The target is 2Fe-2S iron-sulfur cluster binding domain-containing protein 2 from Brevibacillus.

Target sequence: MDQSGCVTVTVVQGEERSHLSVRTGGNLLLAMVRERFPVDFACTTGKCATCRLRMEIPPGSASEPSPTERYRLGADFAAGLRLSCQVYVTGPLTVYLPTSG

Starting minibinder sequence: MTKRELDRRIKPFEGKVSDEVFDRMRRVADRALREAGKGNGGGELDAADMLEVLFDFRREVKENNPELLEQAEDMIDDLARIIKRAAEARS

Predicted complex (target, then binder):
Amino acid sequence: MDQSGCVTVTVVQGEERSHLSVRTGGNLLLAMVRERFPVDFACTTGKCATCRLRMEIPPGSASEPSPTERYRLGADFAAGLRLSCQVYVTGPLTVYLPTSG
Amino acid sequence: MTKRELDRRIKPFEGKVSDEVFDRMRRVADRALREAGKGNGGGELDAADMLEVLFDFRREVKENNPELLEQAEDMIDDLARIIKRAAEARS
């Protein structure tokens, strides 16, 4: 009950795993920025692909992608990529940050 | 983008979102332009708080005046880039 308003997102970068608490229905990009994870973005409206990240989203853990996101991602959607600014978290999921050299 | 250009771009949204959301958006936009122009090292900039205002503004435009959504998104994305640059200058 105490966690009914929040879910845990696992943030993976290389070999490191961190945990991010997101209010149910909360925006993933916003949550990552608020907790100072090094996510990149150039827009917040899904018009670019800079916030595109690989994710593992169990059924029911995020709302269905909008038609806009589906069209922007194309084949990338089937490959497991989502736009962080368009992901609204409803259950546990995993997001992968790119490895920086 | 200058402050005068921003004021012109935001004006059509007056009365199209709640007064509270409009005022927050104006303040965030003014703050972002000032911080980006000065390379702020001492401001009270919180990128997440500012981005949240952009998300709220977009939501209200979409719900109340979807015909303006494209204009809102263009302005929001320009501001998001400015906010990101200002936040990077702080670090």
């Amino acid at each position: 009950m105490d966690q009914s308003g929040c879910v845990t997102v696992t943030v993976v970068q290389g070999e490191e795993r961190s945990h991010l608490s997101v209010r149910t229905g909360g925006n993933l990009l916003l949550a990552m920025v608020r907790e100072r994870f090094p996510v990149d973005f150039a827009c917040t409206t899904g018009k670019c692909a800079t916030c595109r990240l690989r994710m593992e989203i169990p059924p029911g853990s995020a709302s269905e992608p909008s038609p806009t996101e589906r069209y922007r991602l194309g084949a990338d959607f089937a490959a497991g990529l989502r736009l962080s600014c368009q992901v609204y978290v409803t259950g546990p999921l995993t997001v992968y940050l790119p490895t920086s050299g | 983008m200058t402050k005068r250009e921003l004021d012109r771009r935001i004006k059509p949204f007056e009365g199209k979102v709640s007064d509270e959301v409009f005022d927050r958006m104006r303040r965030v936009a003014d703050r972002a332009l000032r911080e980006a122009g000065k390379g702020n090292g001492g401001g009270e900039l919180d990128a997440a708080d500012m981005l949240e205002v952009l998300f709220d503004f977009r939501r209200e435009v979409k719900e109340n005046n979807p015909e303006l959504l494209e204009q809102a998104e263009d302005m929001i994305d320009d501001l998001a880039r400015i906010i990101k640059r200002a936040a990077e200058a702080r670090s």

All structures and binding effects reported here, however plausible, are computed predictions rather than measurements.

Once A to Q at position 48, D to Y at position 49 and D to Y at position 74 are introduced, the binder is predicted to bind far more weakly. In the starting design, A48 on helix 3 rests against target V33 and R34, while D49 and D74 form salt bridges with target R34 and K47, respectively. The candidate cannot be placed reliably on the target, so its contacts are unknown. Added bulk and lost negative charge may both contribute.

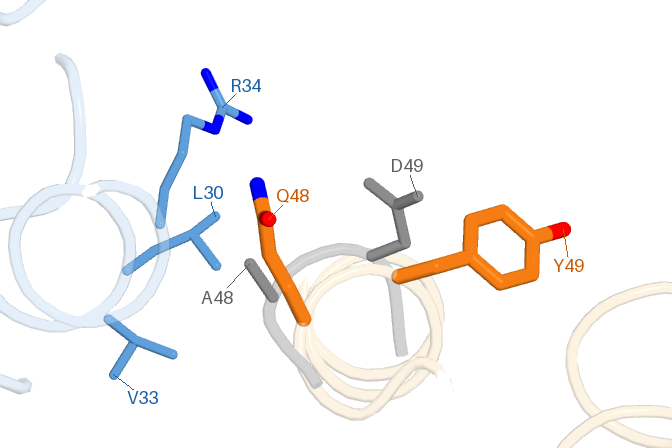
Binder substitutions A to Q at position 48 and D to Y at position 49, with old side chains gray, new ones orange, and target L30, V33 and R34 blue. These views use one predicted model apiece and draw its polar contacts as dashes; the text goes by what most predictions agree on, which may be fewer bonds.

Against the target, the candidate with G to D at position 42 and N to A at position 65 is predicted to perform on par with the starting design, which remains the current lead. Both positions lie in binder loops and make no lasting target contact before or after, consistent with the neutral result.

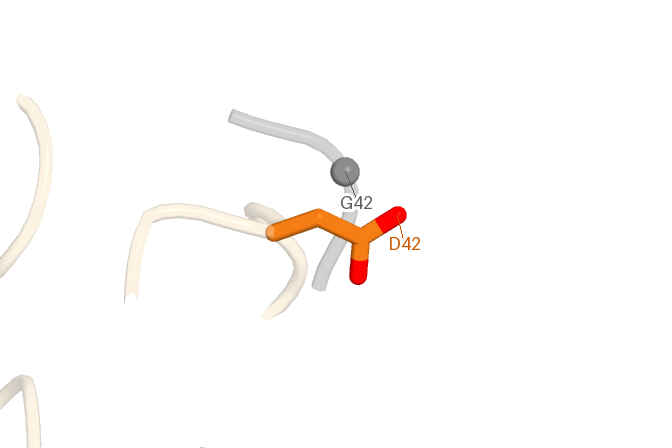
G to D at binder position 42, with the old binder overlaid on the new pose and no target residue close enough to draw.

The candidate with E to D at position 70 and D to N at position 74 is expected to bind about as strongly as the current lead, and is not retained. On helix 4, either acid at position 70 only grazes target K47. N74 replaces the salt bridge to that lysine with a hydrogen bond, suggesting that a neutral polar partner suffices.

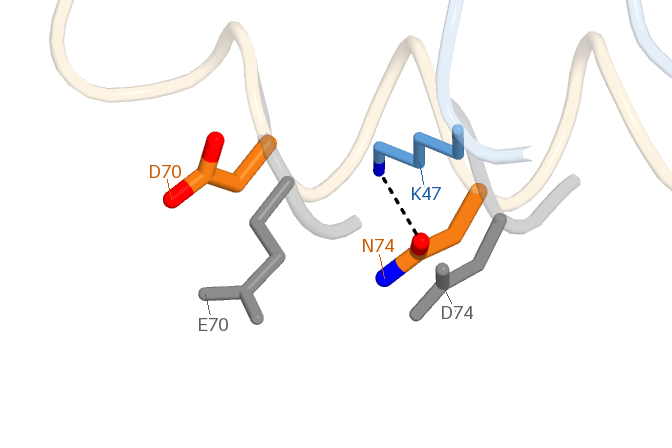
E to D at binder position 70 and D to N at position 74, with target K47.

For A to Q at position 48 with R to V at position 81, predicted binding deteriorates relative to the current lead. Q48 keeps alanine's contact with target R34 but loses V33. On helix 4, V81 sits against target A42, which the arginine only brushes. Binder D77 gains a hydrogen bond to target T44, while binder E73 loses its packing against target K47. Glutamine may suit the nonpolar V33 poorly, although its effect is not isolated.

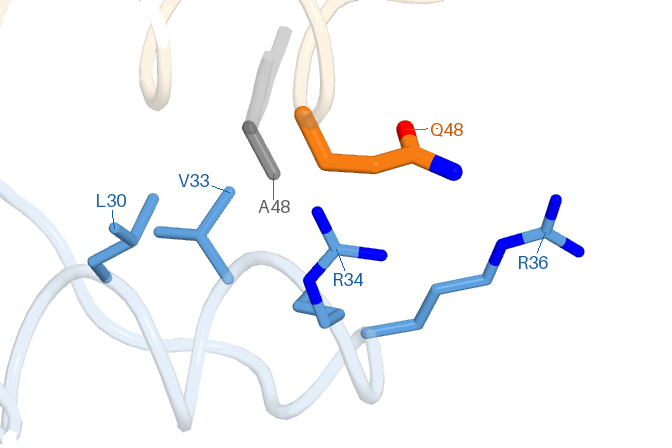
A to Q at binder position 48, with target L30, V33, R34 and R36.

Once E to Y at position 52 and D to N at position 77 are introduced, the design becomes a weaker binder in the prediction. On helix 3, Y52 still contacts target L30 but cannot reproduce glutamate's salt bridge with R34. On helix 4, N77 keeps the hydrogen bond to the target T44 backbone but trades one to T45 for another to T44. Binder L51 also shifts from target V33 to L30. Losing either carboxylate could explain the decline.

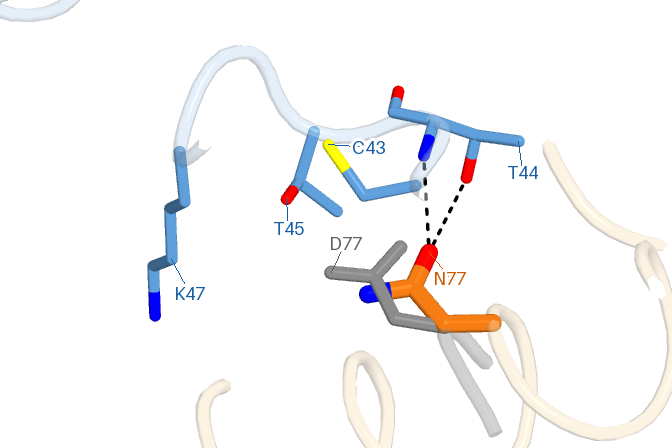
D to N at binder position 77, with target C43, T44, T45 and K47.

Against the target, the candidate with G to P at position 41 and I to T at position 76 is predicted to perform better than the current lead, and replaces it. Binder loop position 41 makes no persistent contact in either form, and T76 on helix 4 gives up isoleucine's marginal contact with target T44 and T45. The gains appear elsewhere: binder L51 reaches target L30, and binder R58 hydrogen bonds to the backbone and side chain of target T44. A stiffer loop or a smaller residue at 76 may help the helices settle.

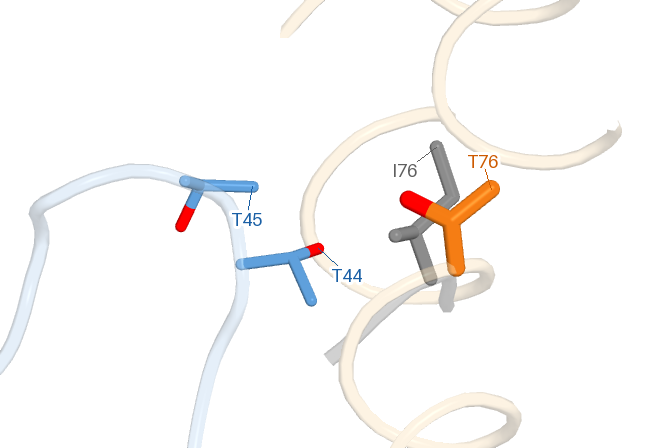
I to T at binder position 76, with target T44 and T45.

The candidate with D to E at position 49 and A to H at position 80 is expected to bind much less strongly than the current lead. E49 lacks aspartate's salt bridge to target R34. On helix 4, H80 presses against target F41 and A42, whereas alanine only skims F41 and T44. Binder R81 loses its hydrogen bond to the target A42 backbone, possibly because the ring crowds that loop.

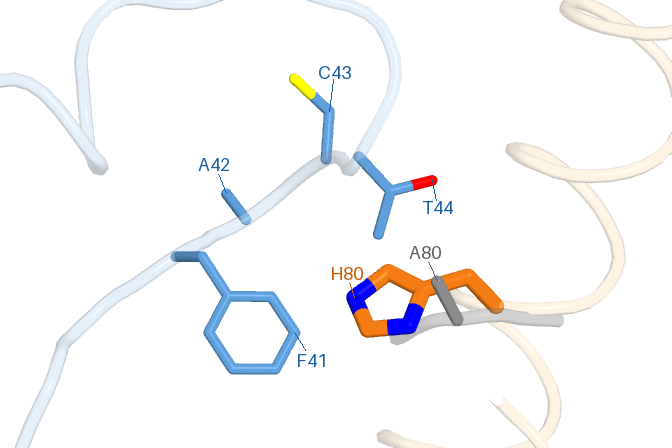
A to H at binder position 80, with target F41, A42, C43 and T44.

For L to Q at position 45, E to W at position 52 and R to F at position 81, modelled binding deteriorates. Binder loop position 45 exchanges a faint contact with target R36 for packing against R34. W52 retains target L30 but loses the R34 salt bridge, and F81 loses the hydrogen bond and most of the contact with target A42. The aromatic rings seem not to repay the polar interactions they remove.

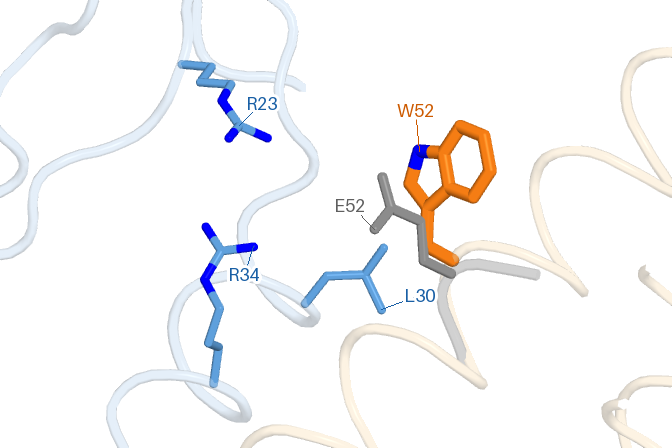
E to W at binder position 52, with target R23, L30 and R34.

Once N to A at position 65 and A to M at position 87 are introduced, the design is predicted to bind more tightly and becomes the current lead. Loop position 65 stays out of the interface. On helix 4, M87 reaches target F41, which alanine does not, and binder D77 gains a hydrogen bond to the target T45 backbone. Flexible, nonpolar methionine suits an aromatic neighbor, and the earlier neutral candidate containing A65 hints that M87 matters more, though neither is tested alone.

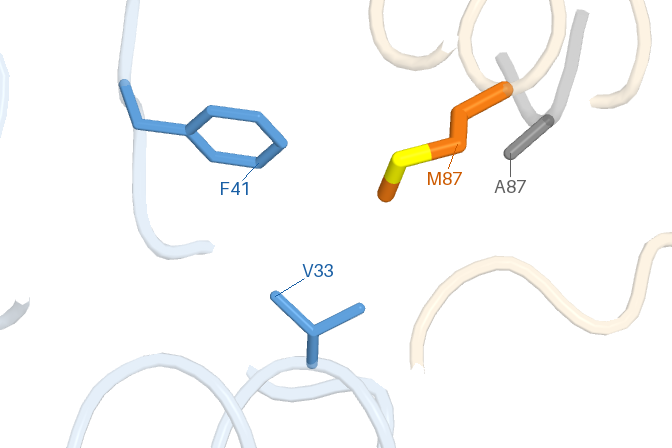
A to M at binder position 87, with target V33 and F41.

Against the target, the candidate with E to W at position 44, R to N at position 58 and D to H at position 77 is predicted to perform far worse than the current lead. Binder loop residue W44 contacts target R36 without glutamate's salt bridge. On helix 3, the shorter N58 loses arginine's hydrogen bonds to target T44. H77 bonds to the target A42 backbone in place of aspartate's network with T44 and T45. Dismantling the bonds around these threonines is a plausible cause.

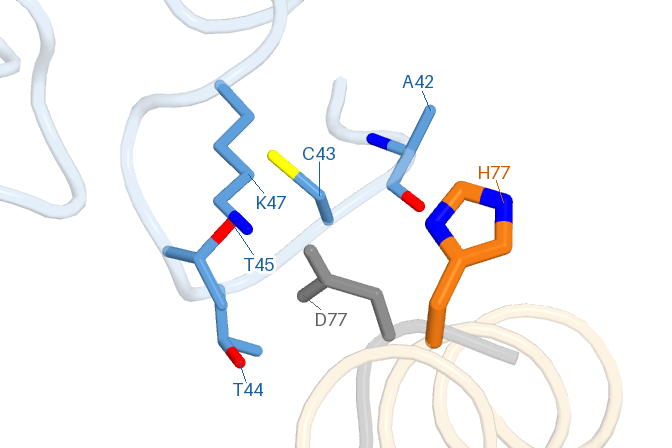
D to H at binder position 77, with target A42, C43, T44, T45 and K47.

The candidate with L to F at position 6 and G to E at position 43 is expected to bind less strongly than the current lead. These binder positions, in helix 1 and a loop, have no sustained target contact before or after. The contacts do not explain the loss.

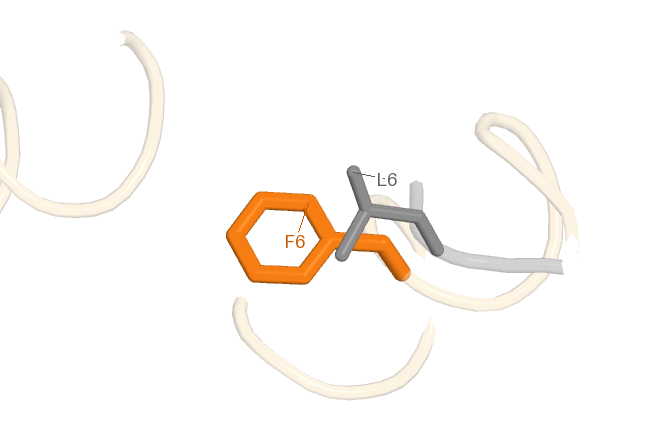
L to F at binder position 6, with no target residue close enough to draw.

For D to E at position 49, E to D at position 73 and T to E at position 76, predicted binding deteriorates sharply. E49 again lacks the salt bridge to target R34. On helix 4, the shorter D73 keeps target T45 but loses both its packing and its salt bridge with K47, while position 76 shifts a glancing contact from target T45 to T44. Binder R58 loses its bond to the target T44 backbone, and binder E44 its salt bridge to target R36, suggesting a widely disturbed fit.

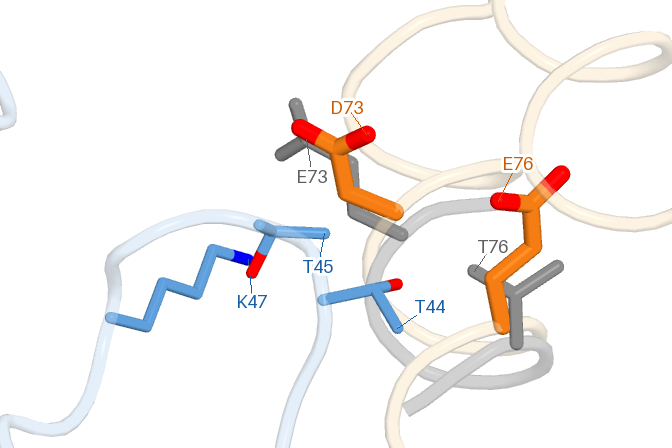
E to D at binder position 73 and T to E at position 76, with target T44, T45 and K47.

Once F to L at position 55 and K to W at position 84 are introduced, the binder's computed affinity falls. On helix 3, L55 keeps target N27 and L30 but no longer spans to T44 as the phenyl ring does. On helix 4, W84 retains target F41 but loses the salt bridge with D40. Lysine appears well matched here, offering a nonpolar stem to the ring and a charged tip to the acid.

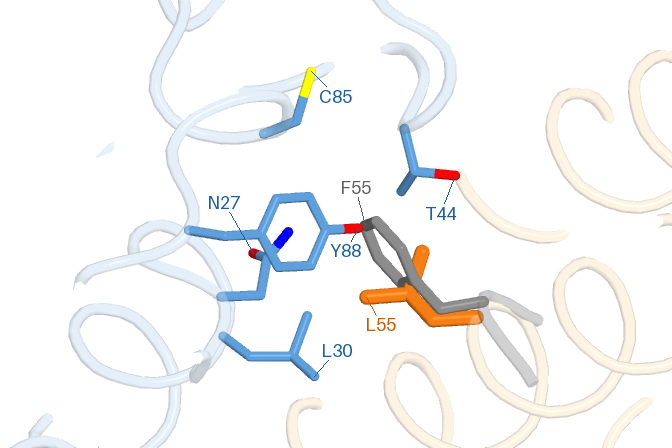
F to L at binder position 55, with target N27, L30, T44, C85 and Y88.

Against the target, the candidate with M to P at position 50 and D to E at position 56 is predicted to perform far worse than the current lead. Neither helix 3 position engages the target before or after, yet binder L51 loses target L30 and binder E44 loses its salt bridge to target R36. Proline cannot donate a backbone hydrogen bond and may distort this interface helix.

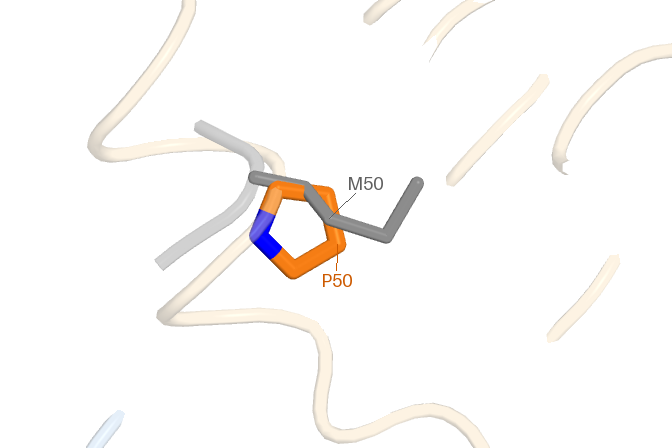
M to P at binder position 50, with no target residue near enough to show.

The candidate with R to Q at position 31, D to E at position 49 and E to D at position 88 is expected to bind more strongly, and becomes the current lead. Binder positions 31 on helix 2 and 88 on helix 4 remain outside the interface. E49 gives up the salt bridge to target R34, while binder K84 gains packing against target D40. These contacts do not clearly explain the gain. The result does suggest that the D49 bridge is dispensable and that E49 alone does not account for the earlier large losses.

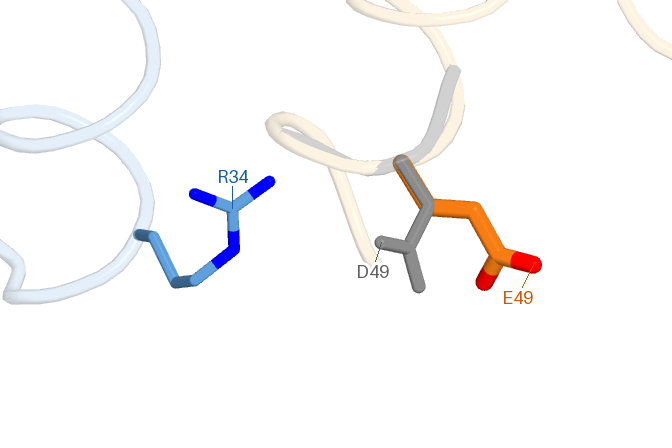
D to E at binder position 49, with target R34.

For F to D at position 55 with D to N at position 77, modelled binding deteriorates greatly relative to the current lead. D55 only brushes target N27, L30 and T44, where phenylalanine makes firm contact, and brings a charge near a nonpolar side chain. N77 keeps its packing but loses hydrogen bonds to the target T44 side chain and T45 backbone, plausibly because an amide replaces an accepting oxygen with a donor group.

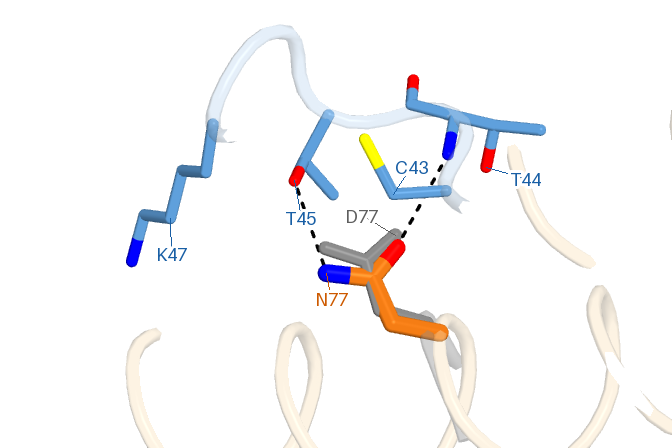
D to N at binder position 77, with target C43, T44, T45 and K47.

Once L to I at position 51 and A to L at position 80 are introduced, the design is predicted to become a weaker binder. On helix 3, I51 keeps target L30 and F41 but loses V33. L80 lies against target F41, C43 and T44 more closely than alanine, yet binder E73, R81 and K84 lose packing against target K47, A42 and D40, respectively. As with histidine, bulk at position 80 may hold neighboring residues away from the target.

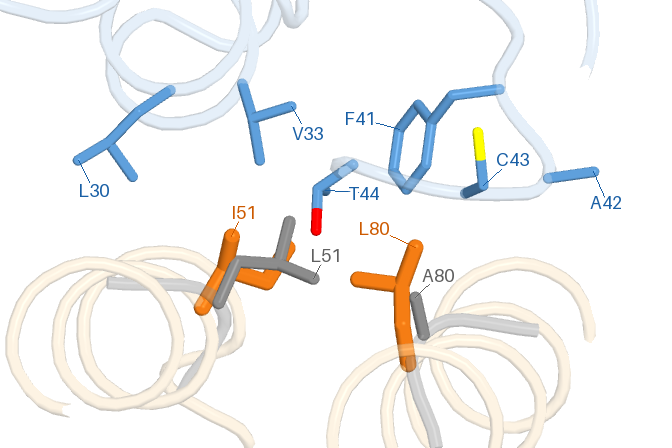
L to I at binder position 51 and A to L at position 80, with target L30, V33 and F41 through T44.

Against the target, the candidate with A to W at position 48, R to Q at position 58 and A to Y at position 80 is predicted to perform far worse than the current lead. No dependable arrangement of the complex emerges, so any explanation is tentative. Large rings replace alanines facing target V33 and R34 at one site and F41 and T44 at the other, and glutamine may not sustain arginine's hydrogen bonds to target T44.

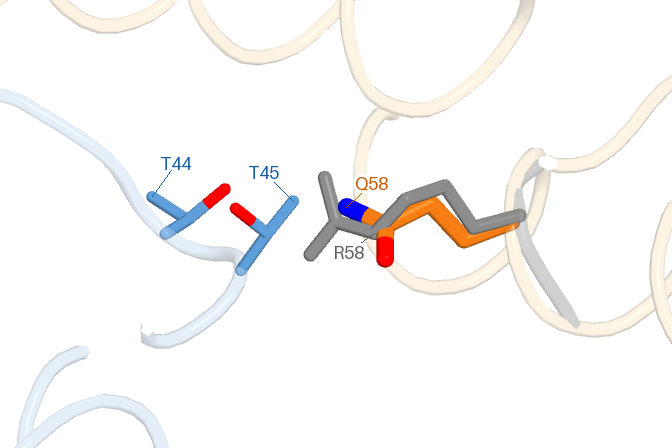
R to Q at binder position 58, with the candidate overlaid on the earlier design's pose beside target T44 and T45.

The best design overall carries Q31, P41, E49, A65, T76, M87 and D88, and is predicted to bind far better than the starting design.

Final sequence: MTKRELDRRIKPFEGKVSDEVFDRMRRVADQALREAGKGNPGGELDAAEMLEVLFDFRREVKENAPELLEQAEDMTDDLARIIKRAMDARS

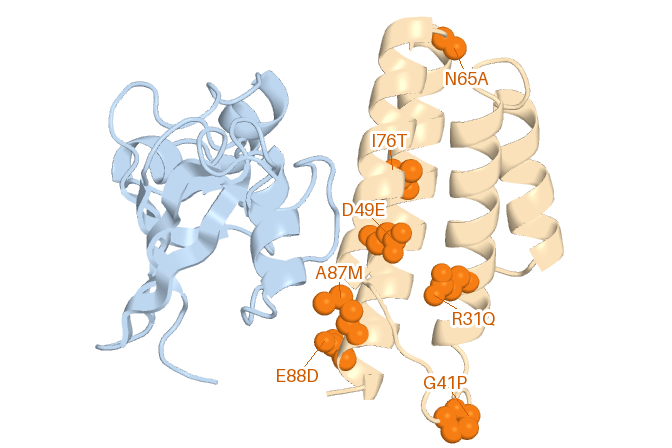
The whole final complex, with the target pale blue, the binder pale orange and side chains that differ from the start as orange spheres.

The predictions favor an interface carried by binder helices 3 and 4, although individual preferences are inferred from combined substitutions. Its nonpolar part uses a small A48 against target V33 and R34, L51 against target L30, V33 and F41, and an aromatic F55 spanning target N27, L30 and T44. A long, flexible M87 covers target F41 and, in the final model, V33.

The favored polar contacts center on target T44 and T45, held by a carboxylate at binder position 77 and a long hydrogen bond donor, arginine, at 58. Binder R81 bonds to the target A42 backbone, and binder E52, E73 and K84 pair with the opposite charges of target R34, K47 and D40. The salt bridges from binder positions 49 and 74 appear optional, and positions outside the interface are worth varying, since every improved candidate includes such a substitution. The predictions disfavor candidates with bulk at 48 or 80, smaller residues at 55, 58 or 73, loss of the acid at 77, aromatic replacements at 52, 81 or 84, or proline within helix 3.